# Editing a nanobody against a Mesobacillus boroniphilus protein

The target was the tail specific protease domain-containing protein from Mesobacillus boroniphilus, possibly a single domain of it.

Target sequence: MAAVLRGYIGCKVIIGTECAGKAKKVNGRISFVGTDFVELVIHENNKVSQNHSKKKYRMIPFDTINWFEMDEGNNA

Starting nanobody, numbered sequentially: QVQLVESGGGLVQAGDSLRLSCAASGRTSSNDLMGWFRQALGKEREFVAVIVGGSGVTYYTDSVKGRFTISRDNAKNTVYLQMNSLKPEDTAVYYCARSRIVNIKKIRRVEGYDYWGQGTQVTVSS

Backbone model:
Amino acid sequence: MAAVLRGYIGCKVIIGTECAGKAKKVNGRISFVGTDFVELVIHENNKVSQNHSKKKYRMIPFDTINWFEMDEGNNA
Amino acid sequence: QVQLVESGGGLVQAGDSLRLSCAASGRTSSNDLMGWFRQALGKEREFVAVIVGGSGVTYYTDSVKGRFTISRDNAKNTVYLQMNSLKPEDTAVYYCARSRIVNIKKIRRVEGYDYWGQGTQVTVSS
Repeated sequence: MAAVLRGYIGCKVIIGTECAGKAKKVNGRISFVGTDFVELVIHENNKVSQNHSKKKYRMIPFDTINWFEMDEGNNA
Repeated sequence: QVQLVESGGGLVQAGDSLRLSCAASGRTSSNDLMGWFRQALGKEREFVAVIVGGSGVTYYTDSVKGRFTISRDNAKNTVYLQMNSLKPEDTAVYYCARSRIVNIKKIRRVEGYDYWGQGTQVTVSS
């Protein structure tokens, strides 16, 4: 449901997914909501001072999403 | 650790309006999933309406579309159900429900909600 997730763009979330019977949790900040997927920025806590810290992106198809909640943990 | 208390139910005539309120206390978030369900005598509890706290997106069961409106007041930590053009078929105990987890495939289902109020009776006479 794209409209549900669009209100959370910019928020840190925990997304519960399932693929081939395997349940997984994905933590990230919602950066884009497509027609049938959500894009998360996965922030790695790298300490490299000259870093071109690549933000990693993960595309999660809506049909694999079972649930999500706000990530109230520490912001990195 | 969330407590939900419904109010505003009563006996009305067909065509009347009522506004239900659901006051929440405890550990809540304005991003919570907030919904209304109802249970008529001898029937299972059924979905009526939901507001997704973070987006403000709303969904309604087909039989109430255009007549019922879910809304919220975050400052008062209160969710409302405005019920217009009431019909005898709307007679039920109305429950508010709340979840911190947004279970996308279950937002219209009882299983998608962690916290429940005790309910308020709405009776619509013909």

All structures and outcomes here came from computational prediction, and none was measured in an assay.

## V to N at position 57

Binding was evaluated for V to N at position 57, which was predicted to hurt it. In the starting design, the current lead, this CDR2 valine rested against the target's helical A3. The candidate could not be placed reliably, but a polar amide probably suited that methyl group poorly.

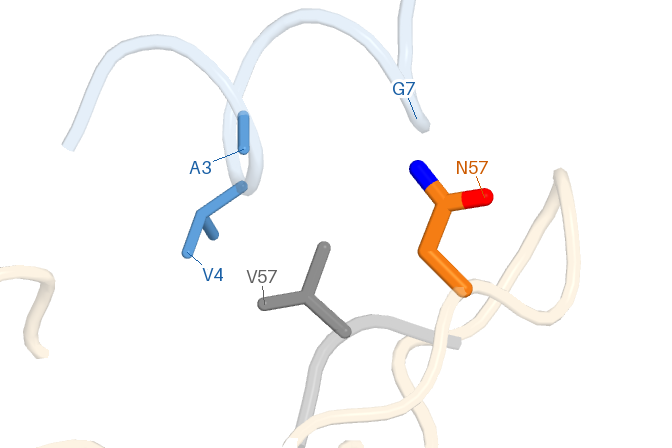
V to N at position 57 (old side chain gray, new orange), with target A3, V4 and G7 in blue. Here and below, any dashes link polar atoms that lie close in one sampled model; a bond that most other predictions lack is treated as absent in the text.

## I to L at position 104

Changing I to L at position 104, in CDR3, did essentially nothing to predicted binding. Leucine kept the backbone hydrogen bond to target N66 and the packing on F68, and added contact with M1 and I65 without evident benefit. It was not carried forward.

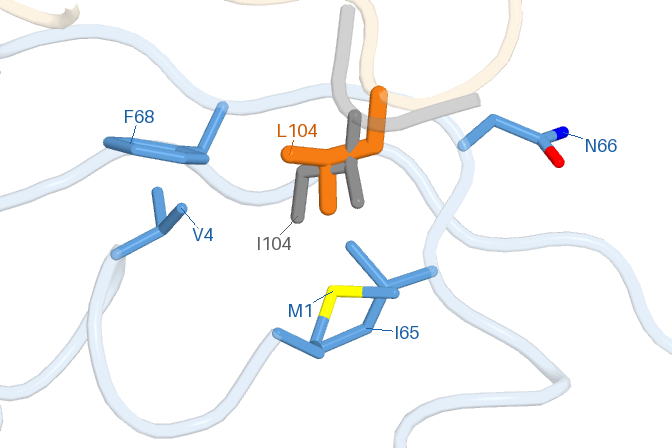
I to L at position 104, with target M1, V4, I65, N66 and F68.

## I to R at position 104

With I to R at position 104, the binder was expected to bind less tightly. No dependable pose emerged. A charged side chain was plausibly unwelcome where isoleucine had met the target's hydrophobic F68.

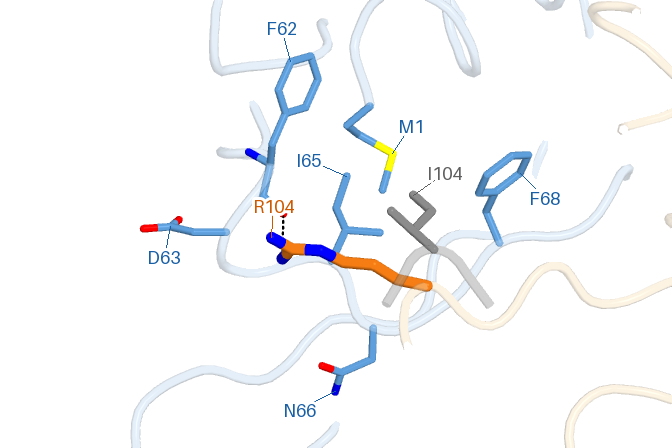
I to R at position 104, with target M1, F62, D63, I65, N66 and F68.

## R to M at position 100

Binding was predicted to suffer from R to M at position 100. This CDR3 arginine had only grazed target F68 and E69, and the candidate's pose was uncertain, so the contacts did not explain the loss.

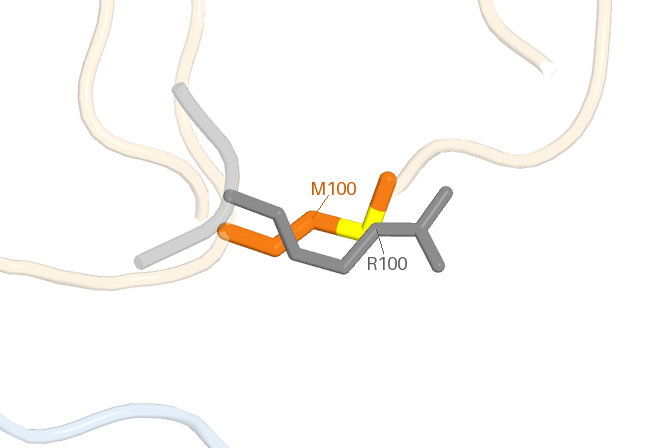
R to M at position 100, with no target residue near enough to draw.

## Y to M at position 59 and I to M at position 101

Together, Y to M at position 59 and I to M at position 101 left modelled binding about level. In CDR2, packing on target V4 faded to a light touch. In CDR3, M101 kept target W67 but lost E69. The thinner contacts carried no clear cost, and the current lead stayed.

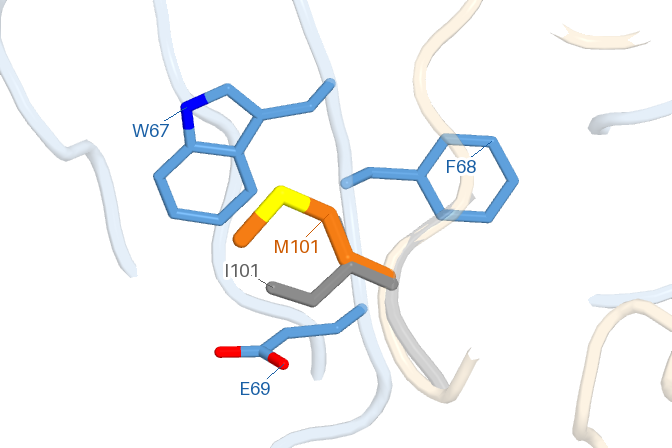
I to M at position 101, with target W67, F68 and E69.

## N to T at position 31 and G to K at position 53

With N to T at position 31 and G to K at position 53, the binder was expected to bind about as tightly. CDR1's N31 had packed on target Y8 and M70 and hydrogen-bonded to Y8 through its backbone, while CDR2's G53 only brushed Y8. The candidate had no trustworthy pose, making this weak evidence of tolerance. Neither edit was kept.

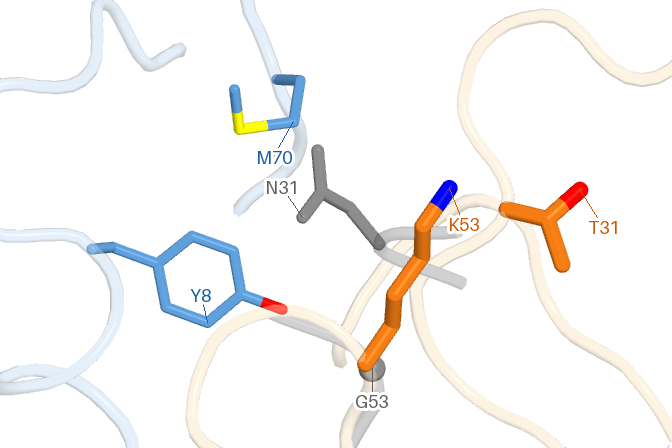
N to T at position 31 and G to K at position 53, laid onto the earlier pose, with target Y8 and M70.

## S to A at position 55

Binding was evaluated for S to A at position 55, which was predicted to weaken it. This CDR2 serine had lain against target V4. With the candidate's placement unresolved, it was unclear why losing the hydroxyl mattered.

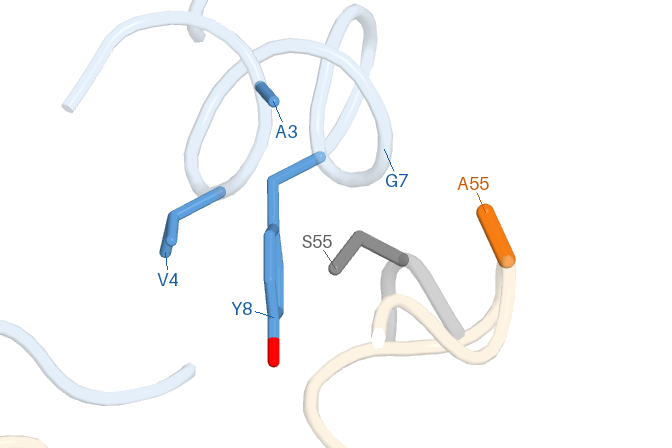
S to A at position 55, laid onto the earlier pose, with target A3, V4, G7 and Y8.

## I to R at position 101

Changing I to R at position 101 greatly improved predicted binding. Arginine kept isoleucine's packing on target W67 and E69 and added a salt bridge to E69. That charge pairing likely outweighed the nearby positive charge of target K25. Binder I104 also shifted its packing from target F68 to V4. This candidate became the current lead.

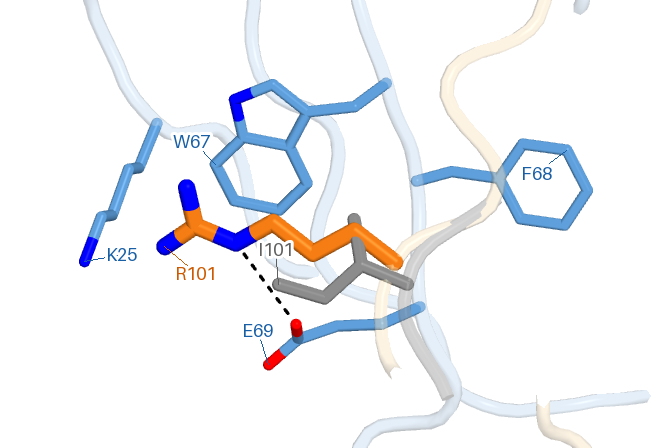
I to R at position 101, with target K25, W67, F68 and E69.

## G to A at position 54 and R to G at position 101

With G to A at position 54 and R to G at position 101, the binder was expected to bind far less tightly. No reliable pose was found. Glycine at 101 could not supply the salt bridge, a likely cause, though alanine may also have disturbed the backbone hydrogen bond from CDR2's G54 to target Y8.

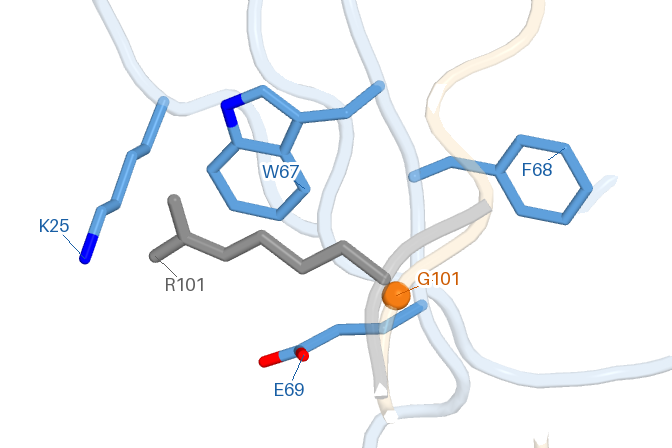
R to G at position 101, with target K25, W67, F68 and E69.

## S to T at position 55 and R to K at position 100

Binding was evaluated for S to T at position 55 with R to K at position 100, a pair predicted to hurt it badly. Residue 55 moved from target Y8 to G7, and binder V57 lost its packing on target V4. K100, like arginine, stayed marginal to the interface. These modest shifts did not explain so large a loss.

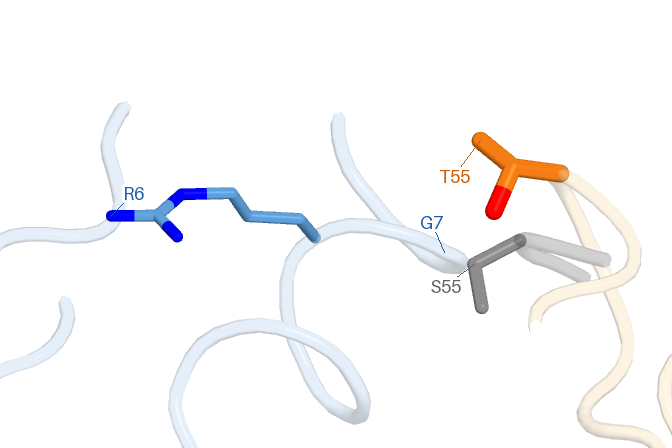
S to T at position 55, the old binder laid onto the new pose, with target R6 and G7.

## S to G at position 55 and K to R at position 105

Combining S to G at position 55 with K to R at position 105 improved predicted binding. G55 gave up packing on target Y8 and only skimmed G7. In CDR3, lysine's hydrogen bond to the target D63 backbone gave way to arginine's bonds to the I65 backbone and N66. Binder I104 returned to target F68, while V57 and I104 left target V4 and R101 stopped packing on E69.

Arginine's branched head can donate several hydrogen bonds and may have helped, but neither edit was tested alone. Both entered the current lead.

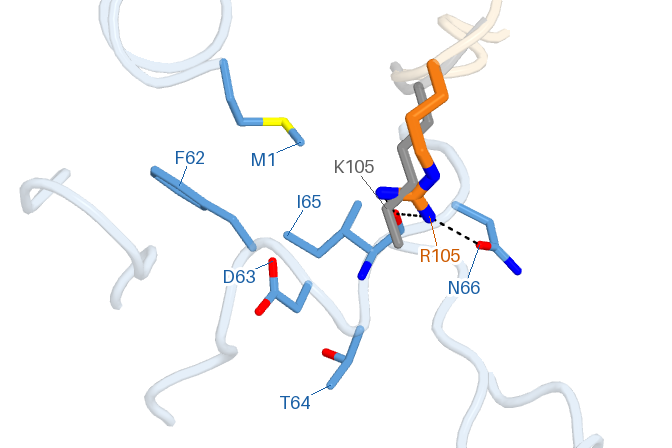
K to R at position 105, with target M1, F62, D63, T64, I65 and N66.

## I to F at position 104

With I to F at position 104, the binder was expected to bind less tightly. The ring reached target M1, V4, L5, I65 and F68, and binder R100 gained packing on target E69. However, residues 104 and 105 both lost their hydrogen bonds to target N66, suggesting that the added bulk displaced CDR3 from the strand.

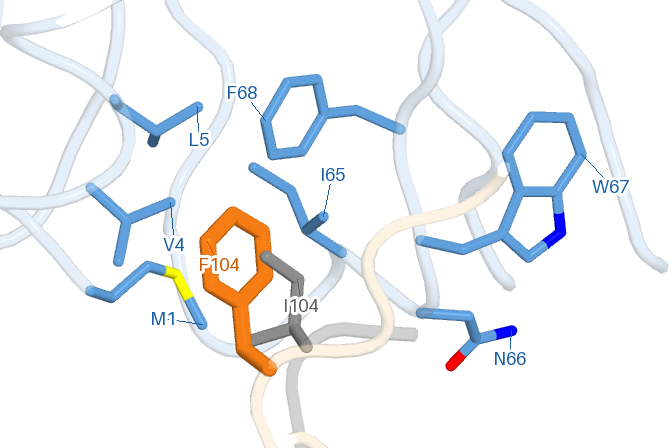
I to F at position 104, with target M1, V4, L5, I65, N66, W67 and F68.

## R to H at position 100 and R to Y at position 101

Binding was predicted to suffer heavily from R to H at position 100 with R to Y at position 101. The pair replaced one arginine at the interface's fringe and another that bridged to target E69. The pose was uncertain, and this candidate alone could not separate the two effects.

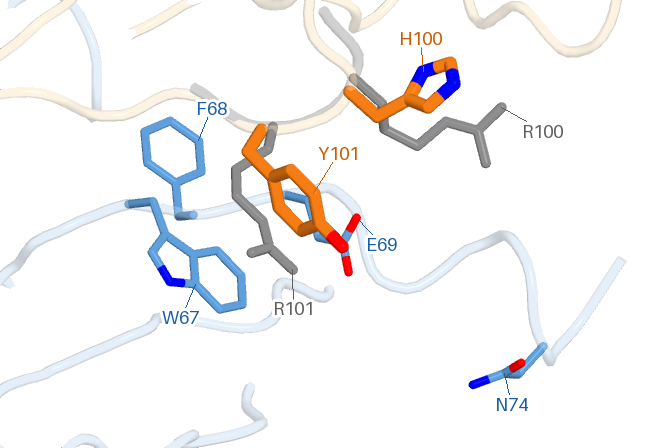
R to H at position 100 and R to Y at position 101, with target W67, F68, E69 and N74.

## R to Y at position 101

On its own, R to Y at position 101 sharply reduced predicted binding, again without a credible pose. It was therefore enough to account for the preceding loss. Tyrosine might pack on target W67, but had no charge to pair with E69.

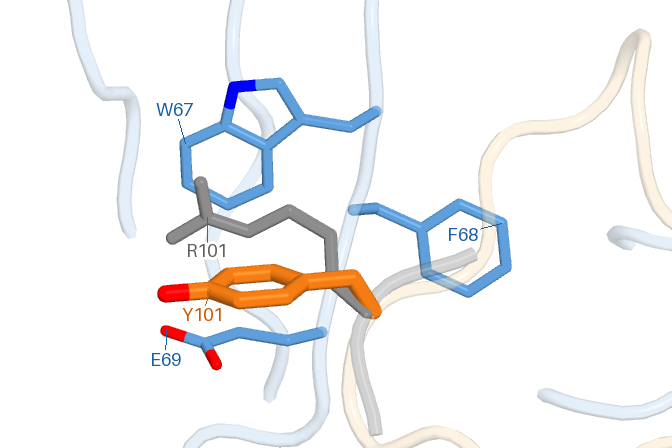
R to Y at position 101, with target W67, F68 and E69.

## R to K at position 101

With R to K at position 101, the binder was expected to bind much less tightly. Lysine packed on target W67 and E69, and binder V57 gained contact with target A3, yet the salt bridge disappeared. Positive charge was apparently insufficient without arginine's reach and flat guanidinium group.

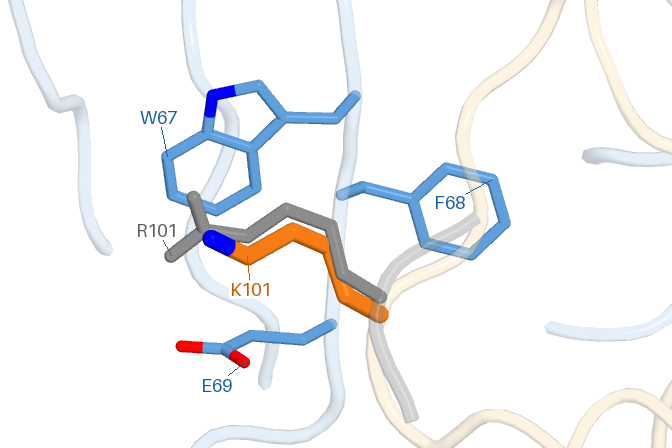
R to K at position 101, with target W67, F68 and E69.

## G to N at position 54 and Y to L at position 59

Binding was evaluated for G to N at position 54 with Y to L at position 59, which together were predicted to hurt it. N54 lost the backbone hydrogen bond to target Y8 and held no stable contact, while L59 only grazed target V4. Binder I107 picked up V4, apparently without offsetting CDR2's looser hold on the helix.

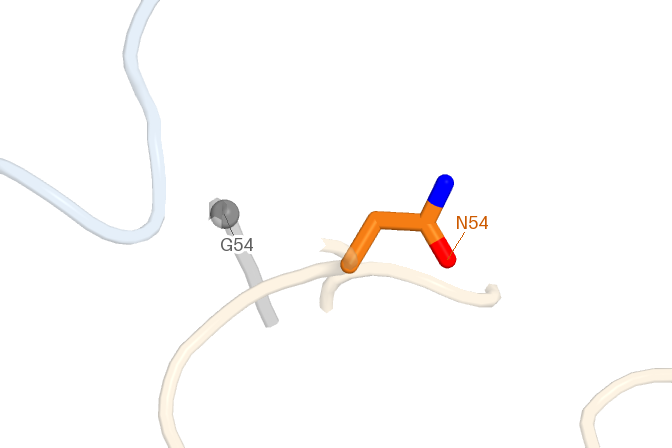
G to N at position 54, the old binder laid onto the new pose, with no target residue near enough to draw.

## G to W at position 54 and N to M at position 103

Pairing G to W at position 54 with N to M at position 103 reduced predicted binding. W54 traded the bond to target Y8 for a hydrogen bond to the G7 backbone and packing on C11. In CDR3, M103 settled against target W67, which asparagine had only brushed. Losing the Y8 bond may have outweighed these gains, though either edit could have been responsible.

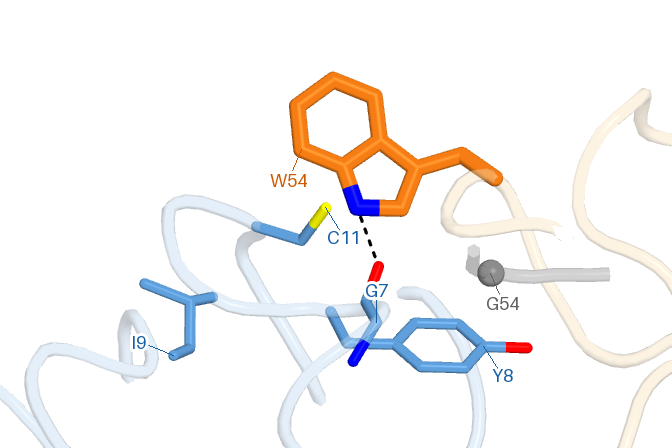
G to W at position 54, with target G7, Y8, I9 and C11.

## N to M at position 31 and I to V at position 104

With N to M at position 31 and I to V at position 104, the binder was expected to bind more tightly. M31 kept the backbone bond to target Y8 and contact with M70, and added packing on Y8. The smaller V104 retained target M1, F68 and the N66 backbone bond while gaining I65. Binder R101 regained packing on target E69 and no longer sat near K25, although binder S29 lost a hydrogen bond to target E72.

A snugger hydrophobic fit was a plausible cause, with credit undivided between the edits. This candidate became the current lead.

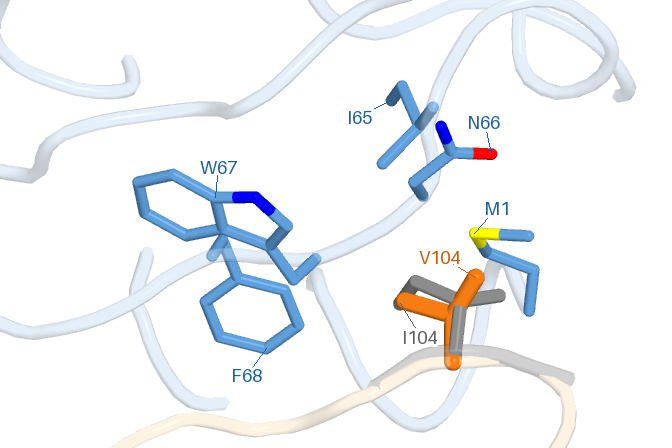
I to V at position 104, with target M1, I65, N66, W67 and F68.

## V to P at position 52 and V to L at position 57

Binding was predicted to suffer from V to P at position 52 with V to L at position 57. L57 still met target A3, but P52 scarcely reached target V4 and Y8, where valine had packed. Binder G54 also lost its bond to Y8, perhaps because proline's rigid ring reshaped CDR2. The current lead stayed.

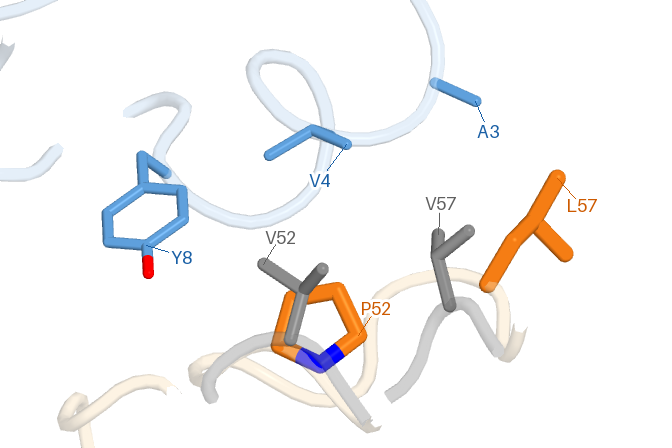
V to P at position 52 and V to L at position 57, with target A3, V4 and Y8.

## The final design

The best design carried M31, G55, R101, V104 and R105. It had a confidently modelled interface and was predicted to bind far better than the start.

Final sequence: QVQLVESGGGLVQAGDSLRLSCAASGRTSSMDLMGWFRQALGKEREFVAVIVGGGGVTYYTDSVKGRFTISRDNAKNTVYLQMNSLKPEDTAVYYCARSRRVNVRKIRRVEGYDYWGQGTQVTVSS

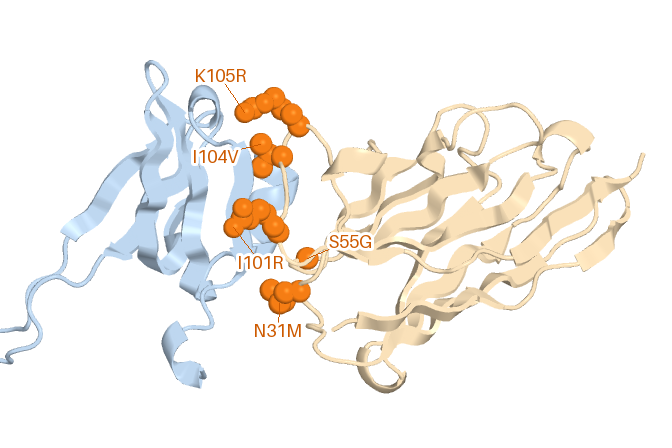
The final complex, target pale blue and binder pale orange, with changed side chains as orange spheres.

## What the predictions favored

On the target's strand, the predictions favored arginine at binder position 101, packed on W67 and bridged to E69. Even lysine could not replace it. Binder V102 and V104 made backbone hydrogen bonds with target F68 and N66, supported by R105 bonding to I65 and N66. Position 104 suited an aliphatic side chain, with valine in the best design, and disfavored phenylalanine and arginine.

On the target's helix, they favored backbone bonds to Y8 from binder M31 and G54, with V52, V57 and Y59 providing hydrophobic cover for target A3, V4 and Y8. Glycine at 55 accompanied a gain, whereas alanine lost ground. Every candidate replacing G54 or R100 fared worse, though mostly alongside other edits. Above all, the predictions argued against gaining packing at the expense of the E69 salt bridge or the backbone hydrogen bonds.